A tyrosine at the very end of the chain is the most distinctive residue of this site on a copper chaperone from Bacteroidota. Near it lie an acidic loop and strands bearing both hydrophobic and charged side chains. The binder is a nanobody of 115 residues.

Target sequence: MDALPQKTVLIFKTNIKHHDDVSVVTPLLNQTHGIHQWNVATDDVDKVLRIETFQLQADEIINLINSAGYHCEEFLY

Starting nanobody: EVQLVESGGGLVQTGDSLRLSCAASGSTSRFLIQAWFRQAPGKQRELVARVFSDDFLDYADFAKVRFTISRDTAKQTVYLQMSSLRPEDTAVYYCAVRVGGRDYWGQGTQVTVSS

Predicted starting complex, target first:
């Protein structure tokens, strides 16, 4: 009995705070295979990034965001 | 300081519906996340449903068909409409919010579904 890929929602604390920061990460996130949908709550104190994915793991998102020069730390709610 | 009060729990029969309410009070900015969790005896607490500040909805698989989360921002209240209740839905249901980098939890409301 095989498990089907399950959509998961990953959330992260970041320092993506300004419009310009969002502009930097937007093409990176939009072009990443496996990201179905994403959002950054820049008006939140933790600048929470939400990622909807079927197969990516949290560490892959962390590495991606860190490579763009931003802090990214998974948190569980 | 945010305080949350759940209501609407009780004893019902299999197949019944219940609507849970969670009223928030205190000086608050916009909530990042408003959520319902549940914990059955002997089990770990689990997410039922959550709504994000951009109106994104995230449901647990068991809840997707039978439960609906909604909110009334003017009243700072979040609801959980539960339909077609089953004995396995028996649990304490907790309201939670995240705002200002902090998590706030209610005291919980008991839902008991008899066969």
């Amino acid at each position: 009995m095989d498990a089907l890929p399950q959509k998961t929602v990953l959330i992260f604390k970041t320092n993506i705070k300004h419009h310009d920061d969002v502009s930097v990460v937007t093409p990176l996130l939009n072009q990443t295979h496996g990201i179905h949908q994403w959002n950054v709550a820049t008006d939140d104190v933790d600048k929470v990034l939400r990622i909807e994915t079927f197969q990516l793991q949290a560490d892959e998102i962390i590495n991606l965001i860190n490579s763009a020069g931003y802090h990214c730390e998974e948190f569980l709610y | 300081e945010v305080q949350l009060v759940e209501s609407g729990g009780g004893l019902v029969q299999t197949g019944d519906s219940l609507r849970l309410s969670c009223a928030a009070s205190g000086s608050t900015s916009r909530f990042l996340i408003q959520a319902w969790f549940r914990q059955a005896p002997g089990k770990q607490r689990e997410l039922v449903a959550r709504v994000f500040s951009d109106d994104f909805l995230d449901y647990a698989d068991f809840a997707k068909v039978r439960f609906t989360i909604s909110r009334d921002t003017a009243k700072q209240t979040v609801y959980l409409q539960m339909s077609s209740l089953r004995p396995e839905d028996t649990a304490v249901y907790y309201c939670a919010v995240r705002v200002g980098g902090r998590d706030y939890w209610g005291q919980g409301t008991q839902v008991t579904v008899s066969s």

Every structure and every effect on binding here comes from a prediction model, so each is a plausible estimate and none is a measurement. Numbering runs sequentially along each chain and follows no antibody scheme. Each mutant is compared with the baseline, the best design up to that point.

## Mutant 1: positions 56 and 97

Q: What follows from F56Y in CDR2 together with V97Y in CDR3?

A: Computed binding goes down, and the starting design remains the baseline. Y56 lies against the target's V9, R50 and E52, just as phenylalanine does. V97 makes a backbone hydrogen bond with the target's terminal Y77, whereas Y97 only grazes that residue. The salt bridge from binder R30 to target D43 also disappears. Either substitution could be responsible.

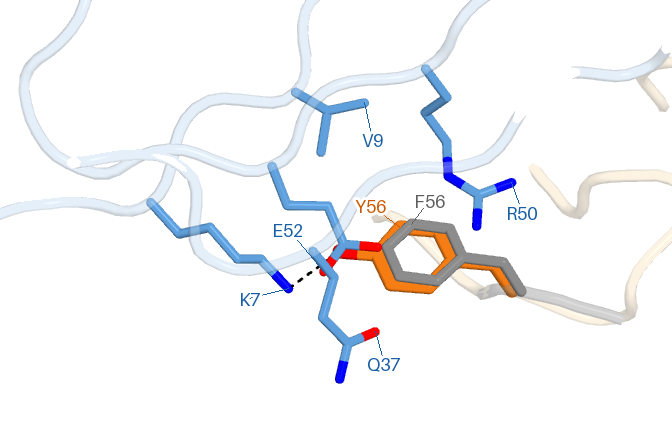
F56Y near target V9, R50 and E52, with the old side chain gray, the new one orange and target residues blue. Here and below, any dashes link polar atoms that lie close in one sampled model; the text counts only contacts that most of the models share.

## Mutant 2: position 56

Q: How does F56V fare on its own?

A: It is predicted to be advantageous and becomes the baseline. Valine keeps the contacts with target R50 and E52 but gives up V9, which binder F52 and binder R50 now reach. Binder L32 gains target A41. The bridge from binder R30 to D43 is lost, but so is an unfavorable approach of binder R98 to target K13. A smaller side chain may let its neighbors settle closer to the strands.

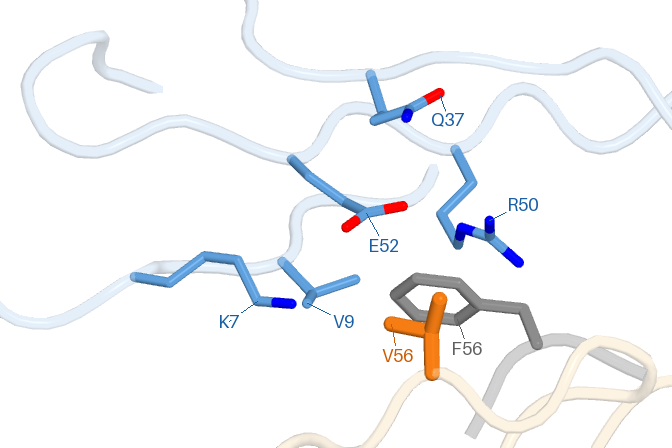
F56V near target V9, R50 and E52.

## Mutant 3: position 98

Q: What does R98K do in CDR3?

A: The mutant is inferior by the score. Arginine forms salt bridges with target D44 and D46, rests against F75 and Y77, and makes a backbone hydrogen bond with Y77. Lysine keeps the D46 bridge and both aromatic contacts but loses the rest. Arginine's broad, flat guanidinium group probably spans two carboxylates better than a single amine can.

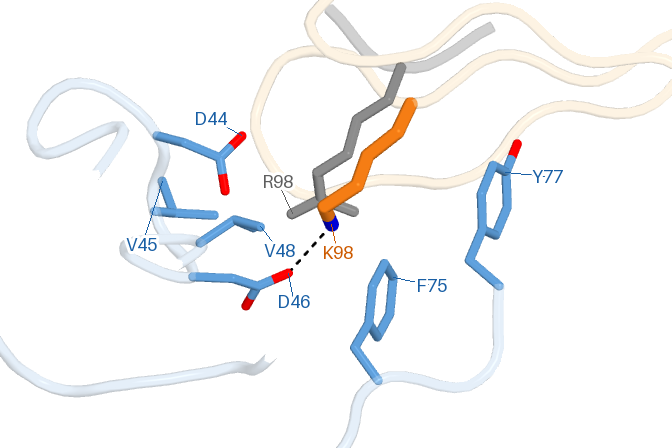
R98K among target D44, D46, F75 and Y77.

## Mutant 4: position 58

Q: What is the effect of D58N in CDR2?

A: Computed binding falls. Aspartate and asparagine both sit against target V9, so the contacts do not explain the result. The two are nearly the same shape, which suggests that the negative charge contributes something.

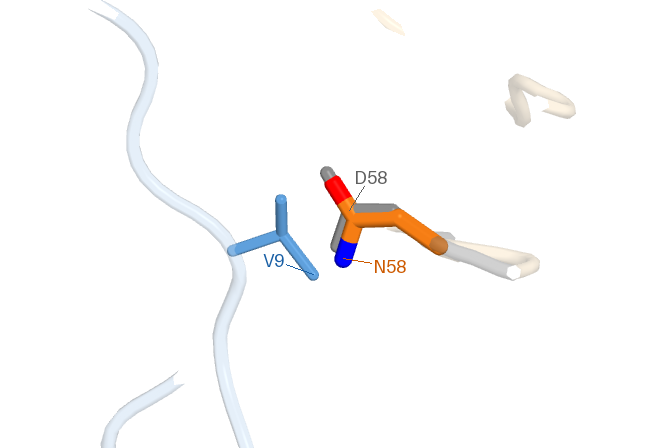
D58N beside target V9.

## Mutant 5: positions 58 and 103

Q: How do D58I in CDR2 and D103L in CDR3 fare together?

A: They are predicted to be severely damaging. In the baseline, D58 touches target V9 and D103 touches Y77. Hydrophobic replacements might seem to suit such partners, yet the model can no longer place the nanobody reliably. Two charges vanish at once, and their effects cannot be separated.

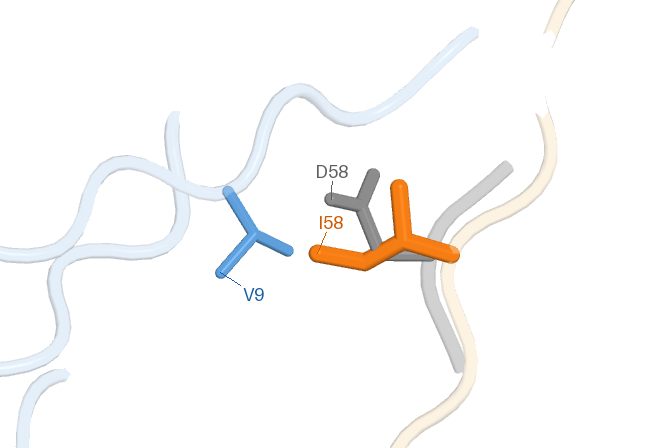
D58I beside target V9.

## Mutant 6: positions 96 and 98

Q: What happens with A96S and R98L, both in CDR3?

A: Computed binding drops sharply, and no dependable complex emerges. A96 only brushes target Y77, while R98 engages D44, D46, F75 and Y77. Leucine cannot form salt bridges, making it the likelier cause, although the serine is not tested separately.

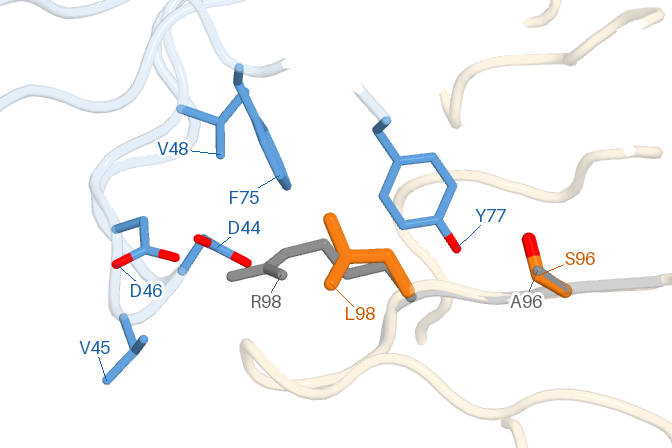
R98L and A96S, overlaid on the baseline pose, with target D44, D46, F75 and Y77.

## Mutant 7: positions 50 and 56

Q: What comes of R50H with V56T in CDR2?

A: The mutant is far inferior by the score, and its placement is uncertain. The binder's R50 hydrogen bonds to the backbone of target V9 and Y77 and leans on I11; histidine may be too short to do the same. Threonine puts a hydroxyl where valine offers a methyl group to the target's R50 and E52. Either change could hurt.

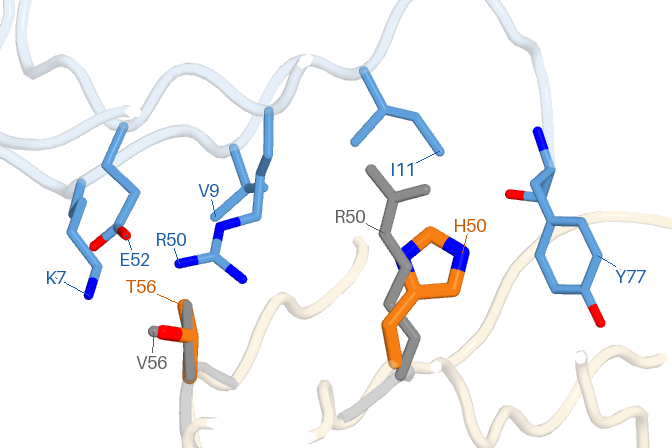
V56T and R50H, overlaid on the baseline pose, with target V9, I11, R50, E52 and Y77.

## Mutant 8: position 56

Q: What does V56W do?

A: It is predicted to be highly damaging. Valine's fit against target R50 and E52 gives way to a complex the model cannot settle on. Since valine also outranks phenylalanine here, the bulky indole probably crowds the interface.

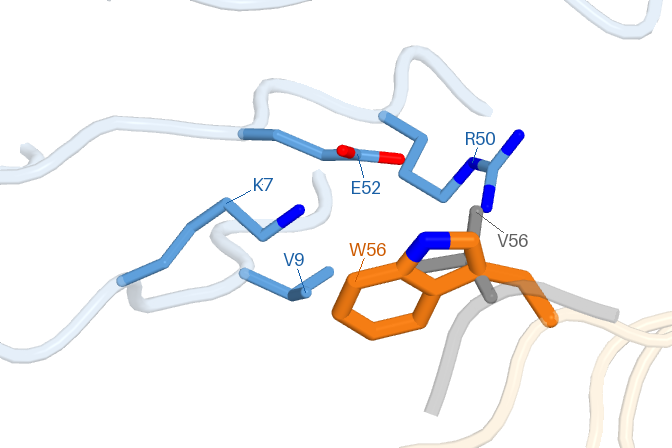
V56W near target V9, R50 and E52.

## Mutant 9: positions 50 and 54

Q: How does the CDR2 pair R50L and D54E fare?

A: Computed binding goes down steeply, with no reliable docking. Leucine cannot reproduce the hydrogen bonds from the binder's R50 side chain to the backbone of target V9 and Y77. Glutamate keeps the charge with which D54 pairs with the target's R50, but its extra length may misplace it. Neither substitution is isolated.

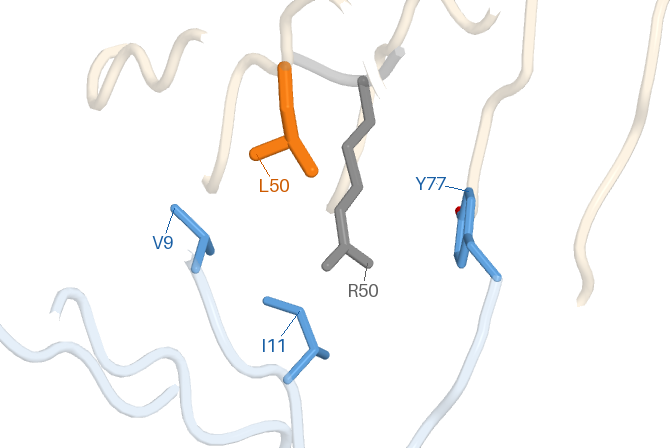
R50L near target V9, I11 and Y77.

## Mutant 10: position 52

Q: What follows from F52L in CDR2?

A: By the score it is far inferior, and the binding mode becomes uncertain. F52 covers target V9, I11 and R50. Leucine is also hydrophobic, so the patch seems to need more than that, perhaps the breadth and flatness of a ring.

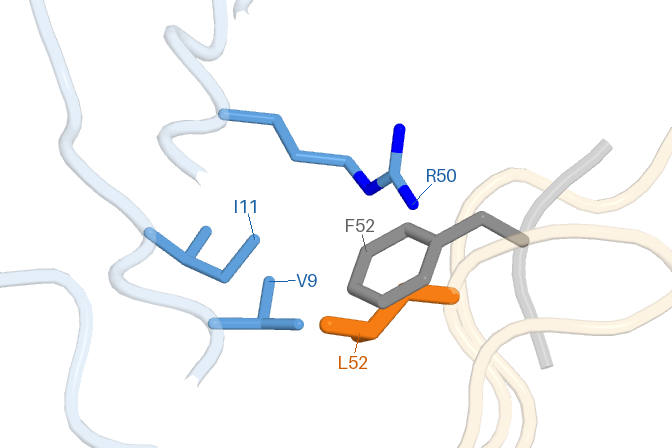
F52L facing target V9, I11 and R50.

## Mutant 11: positions 31 and 100

Q: What do F31P in CDR1 and G100Q in CDR3 do together?

A: Computed binding goes up, and both enter the baseline. Position 31 has no consistent target contact before or after, and position 100 goes from none to a light touch on target V45. The contacts explain little. Adding proline and removing glycine both restrict the backbone, so stiffer loops are a possible reason, but neither substitution can claim the gain alone.

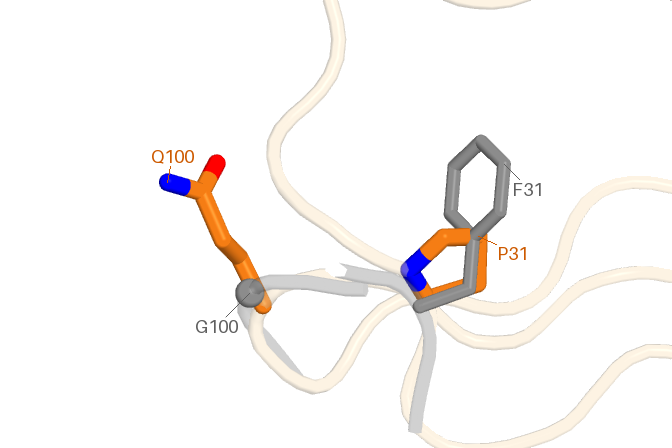
G100Q and F31P, with no target residue close enough to be drawn.

## Mutant 12: positions 52 and 98

Q: What is the result of F52D with R98S?

A: The pair is predicted to be very damaging, leaving no trustworthy arrangement of the chains. Aspartate puts a charge where F52 covers target V9 and I11. Serine lacks the charge and reach with which R98 engages target D44 and D46. Both positions are sensitive to milder substitutions, so both may contribute.

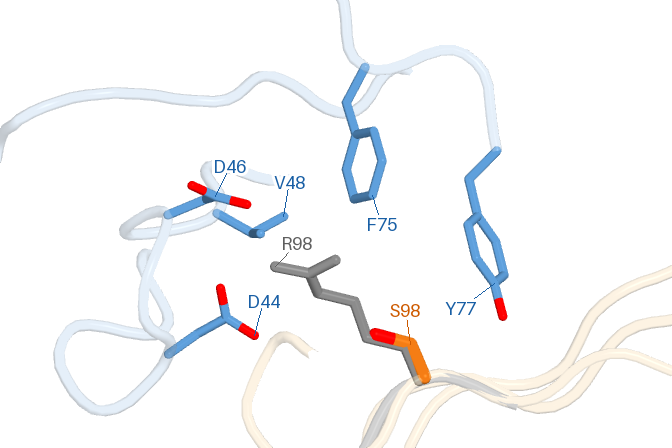
R98S, overlaid on the baseline pose, with target D44, D46, F75 and Y77.

## Mutant 13: positions 54 and 101

Q: How does D54L fare alongside G101N in CDR3?

A: Computed binding falls a long way, and the model finds no convincing complex. Leucine cannot keep the salt bridge from D54 to target R50. G101 just skims target D44 and V45, where asparagine might crowd the loop or alter its turn. The blame cannot be assigned to one.

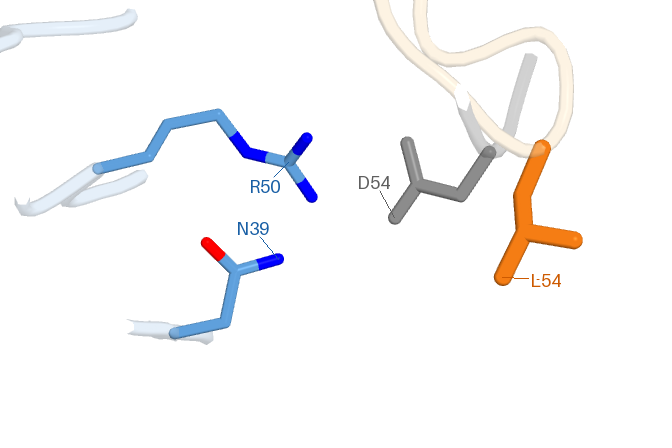
D54L, overlaid on the baseline pose, with target N39 and R50.

## Mutant 14: positions 33 and 52

Q: What happens with I33V in CDR1 and F52Y?

A: This mutant is far inferior by the score and cannot be docked with confidence. Valine shortens the side chain that meets target Y77, while tyrosine adds a hydroxyl to the ring covering V9, I11 and R50. Less packing or an awkwardly buried polar group could each explain the result.

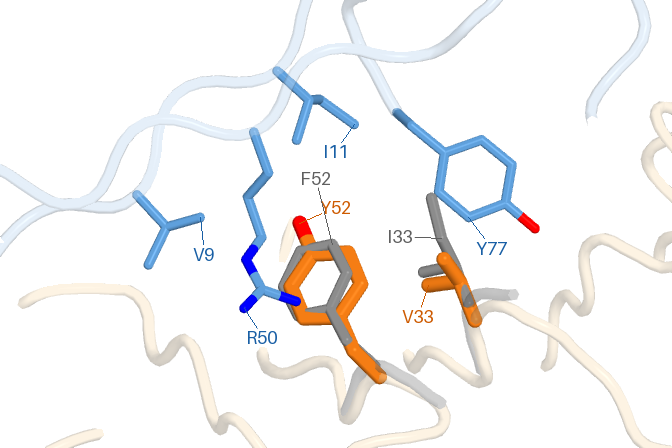
F52Y and I33V, overlaid on the baseline pose, with target V9, I11, R50 and Y77.

## Mutant 15: position 103

Q: What does D103I do on its own?

A: It is predicted to be damaging. Isoleucine touches target Y77 as aspartate does, but the binder's I33 loses contact with that tyrosine, and the binder's R50 and V97 lose their hydrogen bonds to it. The substitution appears to disturb how Y77 is seated.

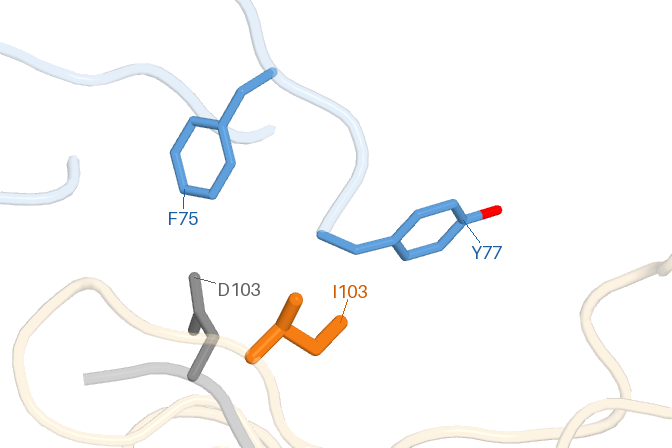
D103I near target F75 and Y77.

## Mutant 16: positions 33 and 103

Q: What does D103I do when combined with I33F?

A: The mutant is superior by the score and becomes the baseline. F33 and I103 both pack against target Y77, as their predecessors do. Binder R50 trades its hydrogen bond to the backbone of target V9 for one to L76. Binder R98 gains a hydrogen bond to the backbone of Y77, although it again nears the like charge of K13, and binder L32 loses A41 and D44.

Since D103I alone lowers computed binding, I33F makes the difference in this background, perhaps because its larger ring restores the packing that I33 loses. I33F is not tested without I103.

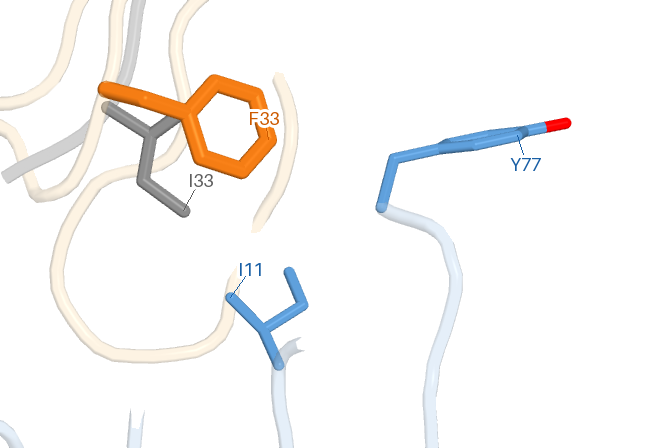
I33F near target I11 and Y77.

## Mutant 17: positions 52 and 54

Q: What comes of F52M with D54H?

A: Computed binding goes down heavily, the pose becomes unreliable, and the baseline stands. Flexible methionine replaces the ring on target V9, I11 and R50, while histidine removes the negative charge paired with that arginine. Either loss could suffice.

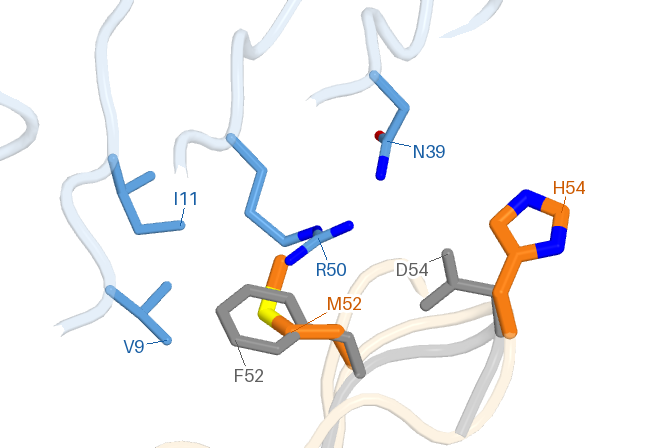
F52M and D54H near target V9, I11, N39 and R50.

## The resulting design

The best design is mutant 16, carrying F31P, I33F, F56V, G100Q and D103I. It is far superior to the start by the score, and its interface is predicted with confidence.

Final nanobody: EVQLVESGGGLVQTGDSLRLSCAASGSTSRPLFQAWFRQAPGKQRELVARVFSDDVLDYADFAKVRFTISRDTAKQTVYLQMSSLRPEDTAVYYCAVRVQGRIYWGQGTQVTVSS

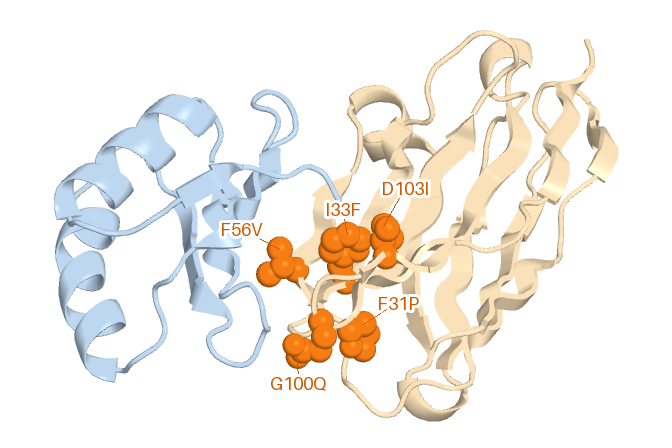
The final complex, with the target pale blue, the binder pale orange and the side chains that differ from the start as orange spheres.

## What this target wants

The predictions favor enclosing target Y77 in aromatic and hydrophobic side chains: the binder's F33, F37, I103 and W105. Isoleucine at 103 is favored only in company with F33.

At the acidic loop they favor arginine at binder position 98, which in the final model bridges to D46 and rests on F75. Binder R30 pairs with D43, and Q100 hydrogen bonds to the backbone of D43 and V45, though their individual contributions are untested.

On the strands they favor phenylalanine at 52 over target V9, I11 and R50, a small valine at 56, and aspartate at 58. Binder D54, paired with target R50, and binder R50, bonded to the target backbone, also look worth keeping, though both are only changed alongside other substitutions.

They disfavor bulky rings at 56, replacing the phenylalanine at 52, and removing the charge at 58. Even swaps that look conservative, such as R98K, D58N and F52L, lower computed binding.